The target was a predicted RNA-binding protein with a PUA-like domain, from Acidobacteriota.

Target sequence: MPYLLKSEPDKYSYDDLLRDGETTWDGIKNNQALIYLRNMKKGEKLVIYHSNVGKAAIGTASVVSNGTDPDDPKTPIVRIKPGKRLKREKTLDDLRNSPLFTDSLLFRQFRLSVVPITDEQYDWLVHG

Starting nanobody, numbered sequentially along the chain: QVQLAESGGGLVQAGGSLRLSCAASGRTSELHEMGWFRQAPGKERDFVAGILMRSGYTYYADSVKGRFTITRDNYKNTLYLQMDSLKPEDTAVYYCKGRIGSIFDPNRGNVWGQGTLVTVSS

Predicted starting complex, target first:
Amino acid sequence: MPYLLKSEPDKYSYDDLLRDGETTWDGIKNNQALIYLRNMKKGEKLVIYHSNVGKAAIGTASVVSNGTDPDDPKTPIVRIKPGKRLKREKTLDDLRNSPLFTDSLLFRQFRLSVVPITDEQYDWLVHG
Amino acid sequence: QVQLAESGGGLVQAGGSLRLSCAASGRTSELHEMGWFRQAPGKERDFVAGILMRSGYTYYADSVKGRFTITRDNYKNTLYLQMDSLKPEDTAVYYCKGRIGSIFDPNRGNVWGQGTLVTVSS
């Protein structure tokens, strides 16, 4: 199951991810987002979405590993690496006009920064 | 603020071992995570191994798991990378990295060392 990861570009942009090459996707405190993070599998498909400013899906990423620190088992250690920038960014308005995103958690839970998406939604974000 | 300095690189035969050191100085209590990256000629910089500073939890790239070991000495503020069973494909400049804060922390930052060259001959 692919996921969309929200990131404020002023805090951590897709360019920052490209420069880092691989990072721990940490700093998430929302309990529902932590549940989704714990459920991620190695190789899982990801889309990075810039929130607050330039609201758009920007590029792909993938899950490298998902570890458990026994001293803090509720907070997973998820490492990701960047894929490629989307050939064409998909703006918030593009998503709102897509029937694939009707009733999406992206719109219903504004503060949720880890959002499960369907394979069809992922394919449209990347190829459409 | 935080400075990192690598040492221990050099020329080694395949199958051999080498230990890299990364001395940290300055405000080292601000380090959230430390690790090792490497860059082979003409390649992108790749993750090698990392450690969470709070818990000591370690993790490794698949290509080095079982051969490399990351450790630290909190008294000396030094991060180590023990590299065993070295292969020619391990040839690279190895960089120590420290990360201040989580990725969403407004004061986050990355600190890199200067790099140390490891050459593994066949």
């Amino acid at each position: 199951m692919p996921y969309l990861l929200k990131s404020e570009p002023d805090k951590y942009s897709y360019d920052d991810l490209l420069r880092d090459g691989e990072t721990t996707w940490d700093g998430i405190k929302n309990n529902q987002a932590l549940i989704y993070l714990r459920n991620m599998k190695k190789g899982e498909k990801l889309v990075i979405y810039h929130s607050n400013v330039g609201k758009a899906a920007i590029g792909t990423a993938s899950v490298v590993s998902n570890g458990t620190d026994p001293d803090d088992p509720k907070t997973p250690i998820v490492r990701i690496k960047p894929g490629k920038r989307l050939k064409r960014e998909k703006t918030l308005d593009d998503l709102r006009n897509s029937p694939l995103f009707t009733d999406s958690l992206l719109f219903r839970q504004f503060r949720l920064s880890v959002v499960p998406i369907t394979d069809e939604q992922y394919d449209w974000l990347v190829h459409g | 603020q935080v400075q990192l300095a690598e040492s221990g690189g050099g020329l080694v035969q395949a199958g051999g071992s080498l230990r890299l050191s990364c001395a940290a100085s300055g405000r080292t209590s601000e380090l959230h995570e430390m690790g090792w990256f490497r860059q082979a000629p003409g390649k992108e910089r790749d993750f090698v191994a990392g450690i969470l500073m709070r818990s000591g939890y370690t993790y490794y790239a698949d290509s080095v798991k079982g051969r490399f070991t990351i450790t630290r000495d909190n008294y000396k503020n030094t991060l180590y990378l023990q590299m065993d069973s070295l292969k020619p494909e391990d040839t690279a400049v190895y960089y120590c990295k420290g990360r201040i804060g989580s990725i969403f922390d407004p004061n986050r930052g990355n600190v890199w060392g200067q790099g140390t060259l490891v050459t593994v001959s066949s």

All structures and binding changes were computed, and none was confirmed by measurement.

The first variant changed the binder's serine 55 to leucine in CDR2, where the serine hydrogen-bonded to target Asp69. Association with the target was predicted to deteriorate, and the parent sequence was kept. No reliable pose emerged, so the new contacts were unknown, though leucine cannot replace the hydroxyl's bond.

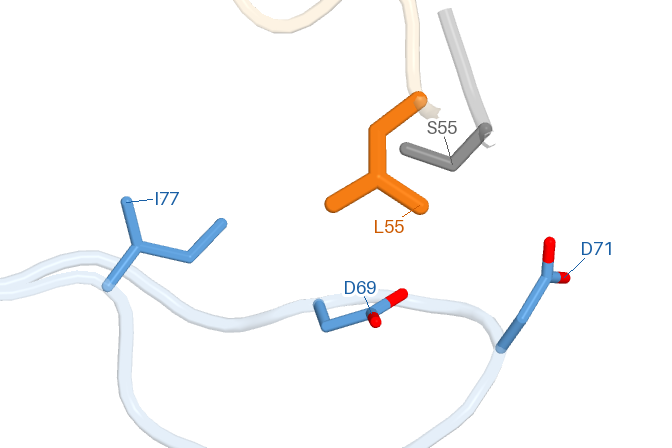
Serine 55 to leucine near target Asp69, Asp71 and Ile77, with the old side chain gray, the new one orange and target residues blue. Only one of the repeated predictions is pictured each time, with dashes for its possible hydrogen bonds; the text goes by what most predictions agree on, which may be fewer bonds.

The next mutation was tyrosine 59 to glutamate in CDR2. The tyrosine lay against target Ile77 and Arg79 and hydrogen-bonded to the latter. The computed verdict was essentially no change, so tyrosine stayed. Glutamate instead bonded to target Ser65, while binder Arg99 gained hydrogen bonds to target Thr23 and Thr24, perhaps offsetting the lost packing.

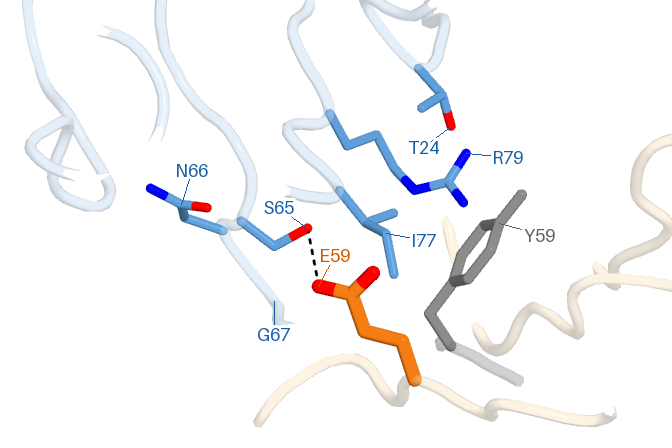
Tyrosine 59 to glutamate, with target Ser65, Ile77 and Arg79.

Tyrosine 57 to arginine replaced a CDR2 ring that rested on target Thr68, Asp69 and Ile77. This made the binder a poorer partner in the model and was dropped. Arginine still touched Ile77 and bonded to the Thr68 backbone, but binder Ser55 lost its bond to Asp69. A flat ring probably covered this patch better than a flexible chain.

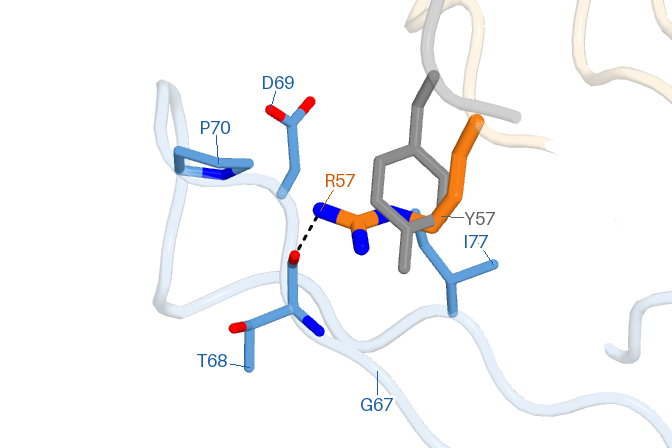
Tyrosine 57 to arginine, with target Thr68, Asp69 and Ile77.

One variant combined leucine 52 to glycine, serine 55 to leucine and tyrosine 59 to leucine in CDR2 with serine 102 to tyrosine in CDR3. The original residues contacted target Ile77, Asp69, the Ile77–Arg79 pair and Asp26, respectively. In silico, the set looked like a downgrade and was discarded. Gly52 made no lasting contact, both new leucines packed without hydrogen bonds, and Tyr102 lay on target Asp26 and Gly27. Leu55 had already fared poorly alone, but the others' shares were unresolved.

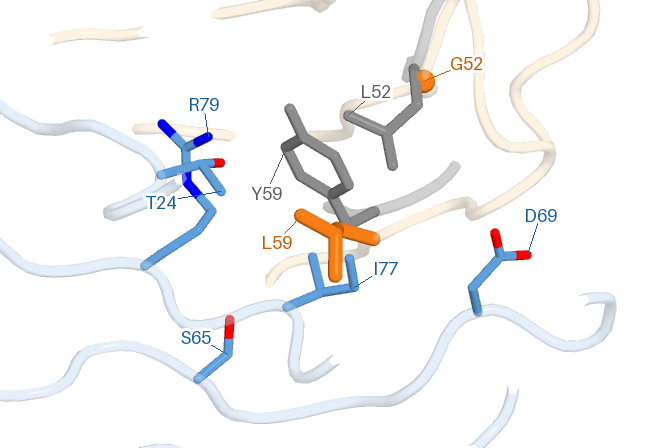
Tyrosine 59 to leucine and leucine 52 to glycine, with target Asp69, Ile77 and Arg79.

Lysine 97 to glutamine altered a CDR3 residue that formed a salt bridge with target Asp20. Following this mutation, predicted binding was enhanced, and the variant became the parent sequence. Glutamine had no stable target contact. Binder Tyr57 gained a bond to the target's Thr68 backbone, Tyr59 lost its bond to target Arg79, and Glu33 sat near the similarly charged target Asp26. These shifts did not readily explain the gain.

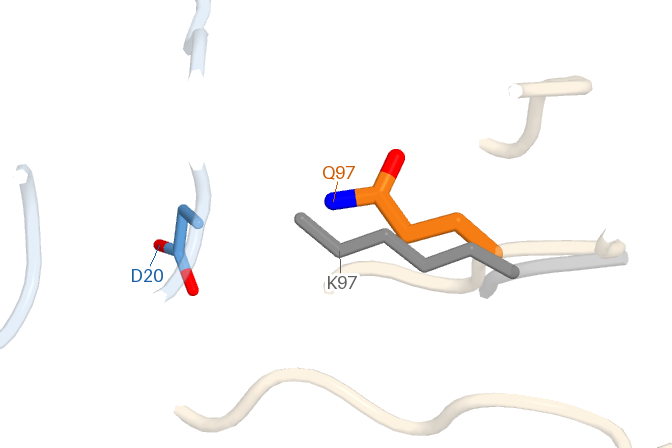
Lysine 97 to glutamine, with target Asp20.

In CDR1, glutamate 33 to valine replaced a side chain that, besides neighboring target Asp26, hydrogen-bonded to Thr24 and formed a salt bridge with Arg79. According to the prediction, this variant bound far worse than the parent sequence, which was retained. Valine only grazed Asp26. The two polar links apparently outweighed any repulsion between the acids.

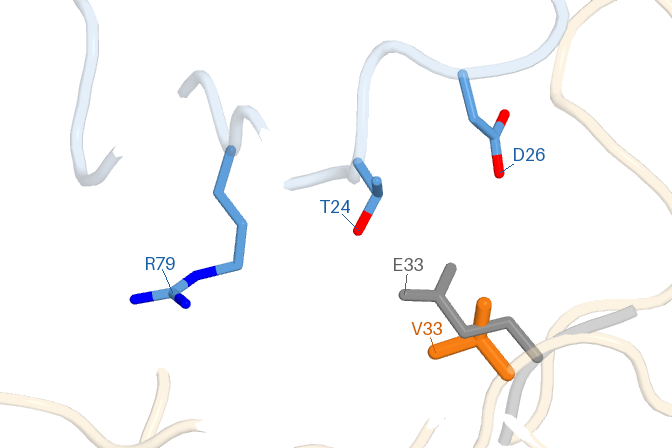
Glutamate 33 to valine, with target Thr24, Asp26 and Arg79.

Leucine 52 to serine shortened the CDR2 side chain that leaned on target Ile77. Modelled association deteriorated sharply, and leucine stayed. Serine had no persistent contact, and binder Tyr57 lost its hold on target Thr68 and Asp69, although binder Arg54 gained a salt bridge to Asp69. Leucine probably supplied a hydrophobic contact while also positioning Tyr57.

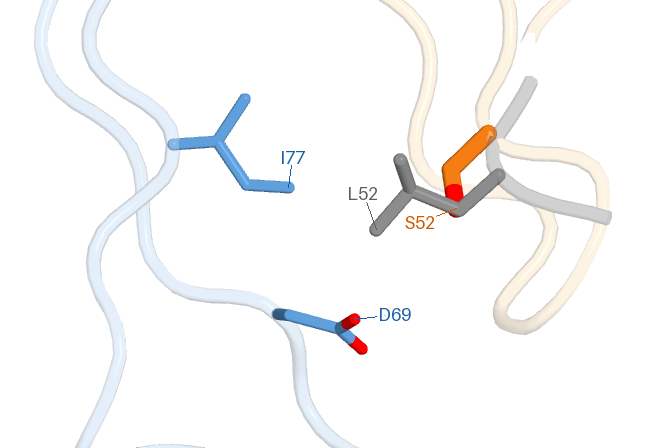
Leucine 52 to serine, with target Asp69 and Ile77.

Four CDR3 mutations came together: isoleucine 100 to glutamine, serine 102 to threonine, phenylalanine 104 to glutamine and aspartate 105 to glutamate. Ser102 had touched target Asp26, and Phe104 target Ser7, Trp25, Gly27 and Ile28; the other two had no regular partner. The computed result was a gain, and all four entered the parent sequence.

Thr102 covered target Asp26 and Gly27, Gln104 kept only Gly27 and Ile28, Glu105 brushed Lys11, and Gln100 remained unengaged. Binder Asn107 took over bonds to target Lys11 and Asp16 from Arg108, and binder Ser55 reached target Asp71. The loop may have settled more favorably, but no single mutation could be credited.

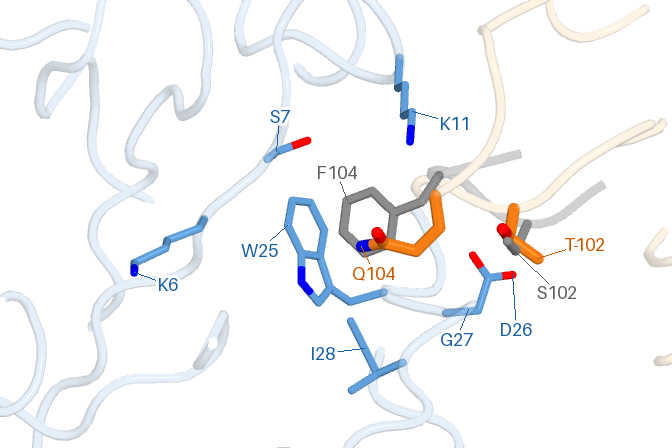
Phenylalanine 104 to glutamine and serine 102 to threonine, with target Ser7, Trp25, Asp26, Gly27 and Ile28.

Another variant joined leucine 52 to isoleucine, tyrosine 59 to arginine, proline 106 to phenylalanine and asparagine 110 to arginine. In CDR2, Leu52 touched target Ile77, and Tyr59 both Ile77 and Arg79. In CDR3, Pro106 skimmed target Asp10 and Lys11, and Asn110 bonded to Asp20. Together, the mutations made predicted binding much weaker, and none was kept.

Ile52 lost the Ile77 contact, and Phe106 remained peripheral. Arg59 preserved the packing but put positive charge beside target Arg79, while Arg110 formed a salt bridge with Asp20 close to target Arg19. Repulsion and lost packing were plausible causes, though neither was isolated.

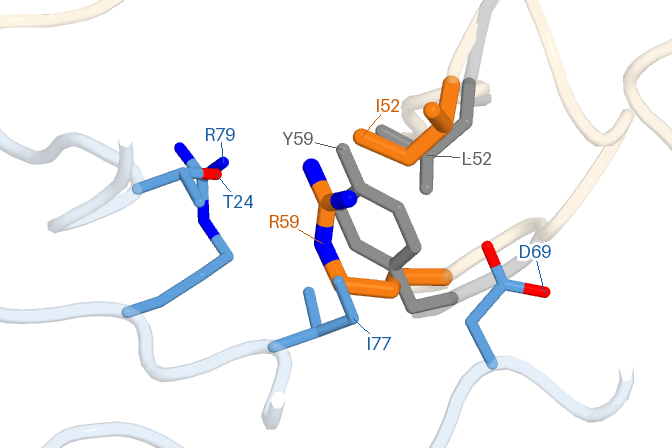
Tyrosine 59 to arginine and leucine 52 to isoleucine, with target Asp69, Ile77 and Arg79.

Tyrosine 59 to glutamine again replaced the ring lying across target Ile77 and Arg79. The calculation suggested a downgrade, so tyrosine remained. Glutamine touched only Arg79, binder Gln104 left target Ile28, and binder Asn107 lost both hydrogen bonds. Reduced packing may have mattered here because the compensating bonds seen with glutamate did not appear.

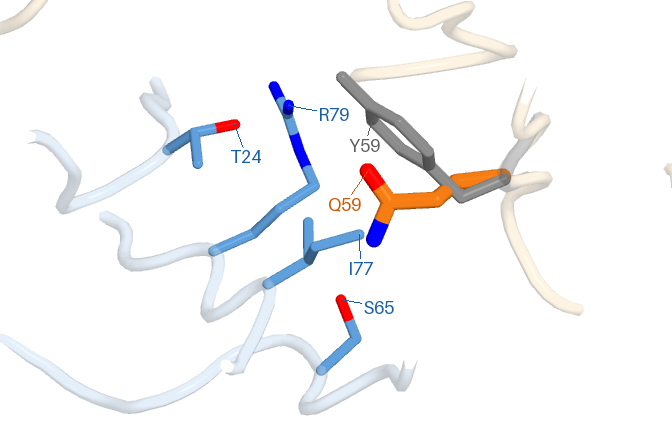
Tyrosine 59 to glutamine, with target Ile77 and Arg79.

Threonine 102 to isoleucine changed the CDR3 residue lying on target Asp26 and Gly27. Afterward, predicted binding was greatly reduced, and threonine was retained. Isoleucine touched the same residues, but binder Tyr57 lost its bond to target Thr68, and Tyr59 slipped off target Ile77. A larger, nonpolar group beside the aspartate may have shifted the whole binder.

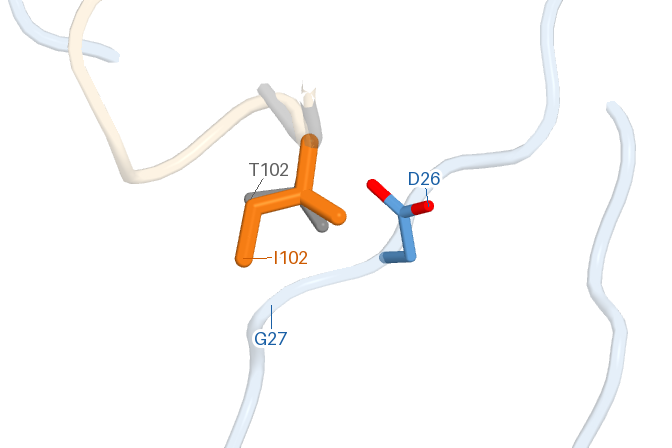
Threonine 102 to isoleucine, with target Asp26 and Gly27.

Serine 55 to arginine replaced the residue that bonded to target Asp69 and now also touched Asp71. The prediction put this variant below the parent sequence, which stood. Arginine formed salt bridges with target Asp69 and Asp72, yet binder Tyr59 lost target Ile77, and Asn107 lost its bond to target Lys11. Taken with leucine, this suggested that a small side chain fitted best.

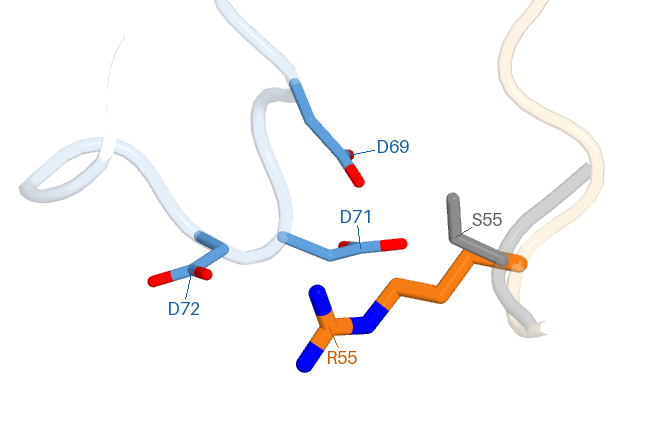
Serine 55 to arginine, with target Asp69, Asp71 and Asp72.

Asparagine 107 to glutamine lengthened a CDR3 residue that shared a backbone hydrogen bond with target Lys11 and also bonded to Asp16. Computed association seemed to hold, and the parent sequence was unchanged. Glutamine only brushed target Lys11 and Tyr12, while binder Pro106 settled against Lys11, perhaps compensating for the lost bonds.

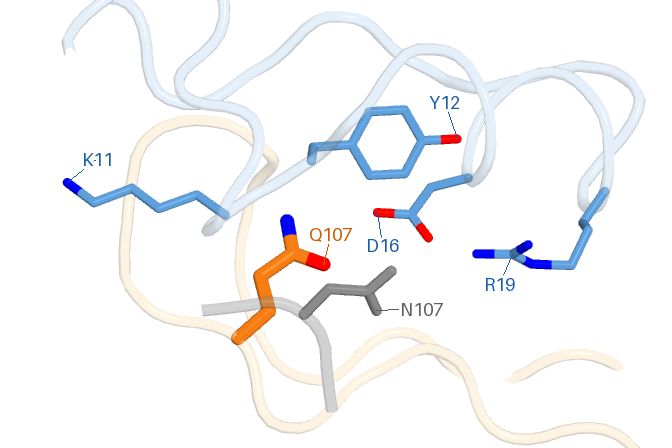
Asparagine 107 to glutamine, with target Lys11, Tyr12 and Asp16.

Asparagine 107 to glycine removed the side chain from the same partner of target Lys11 and Asp16. The predicted effect was a gain, giving a new parent sequence. Glycine had no consistent target contact, and binder Pro106 again pressed on Lys11. Since glutamine had also allowed that packing, the advantage may have come from glycine's backbone freedom.

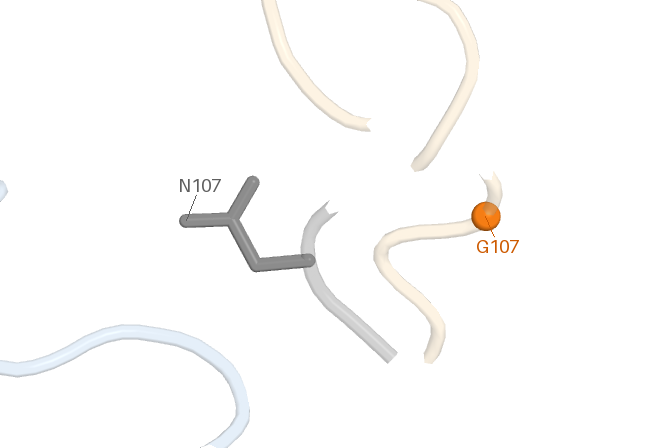
Asparagine 107 to glycine, with the old binder laid onto the new pose and no target residue close enough to draw.

Proline 106 to glycine removed the CDR3 ring resting on target Lys11. This made modelled binding far worse, and proline stayed. Glycine scarcely reached Lys11, and the binder's framework residue Trp112 lost contact with target Asp20. Proline probably provided both a packing surface and rigidity beside flexible Gly107.

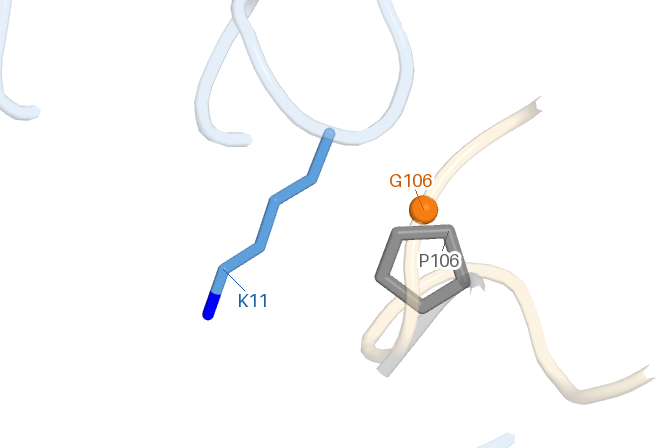
Proline 106 to glycine, with target Lys11.

The best design carried Gln97, Gln100, Thr102, Gln104, Glu105 and Gly107. It was predicted to bind far better than the starting nanobody, with a confidently modelled interface.

Final sequence: QVQLAESGGGLVQAGGSLRLSCAASGRTSELHEMGWFRQAPGKERDFVAGILMRSGYTYYADSVKGRFTITRDNYKNTLYLQMDSLKPEDTAVYYCQGRQGTIQEPGRGNVWGQGTLVTVSS

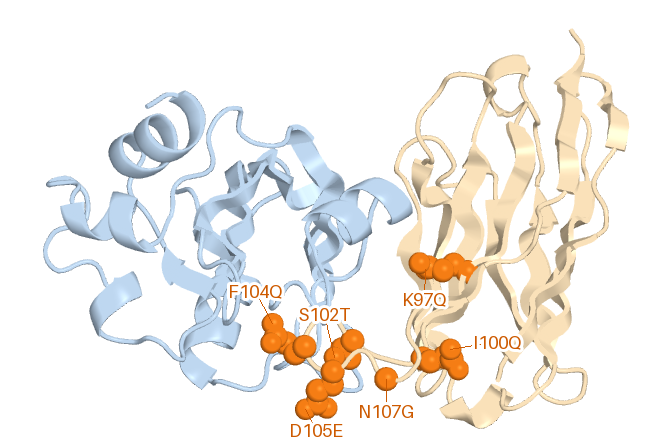
The final complex, with the target pale blue, the binder pale orange and side chains differing from the start as orange spheres.

The predictions favored a binder that met the target's Thr24, Ile77 and Arg79 with an acid at position 33, leucine at 52 and tyrosine at 59, where glutamate was also tolerated. The target's Thr68–Asp71 loop suited an aromatic ring at 57 and a small hydrogen-bonding residue at 55. In CDR3, the models preferred neutral glutamine at 97, small polar threonine at 102 beside target Asp26, and proline at 106 against target Lys11, followed by glycine.

The final model also paired binder Arg99 with target Asp26, Ile103 with Tyr12 and Trp25, Glu105 with Lys29, and Asn110 with Asp20, though none of these was tested alone. The predictions argued against bulk at 55 or 102, a smaller residue at 52, removing the acid at 33, and glycine at 106. They also discouraged adding positive charge merely because a target acid lay nearby.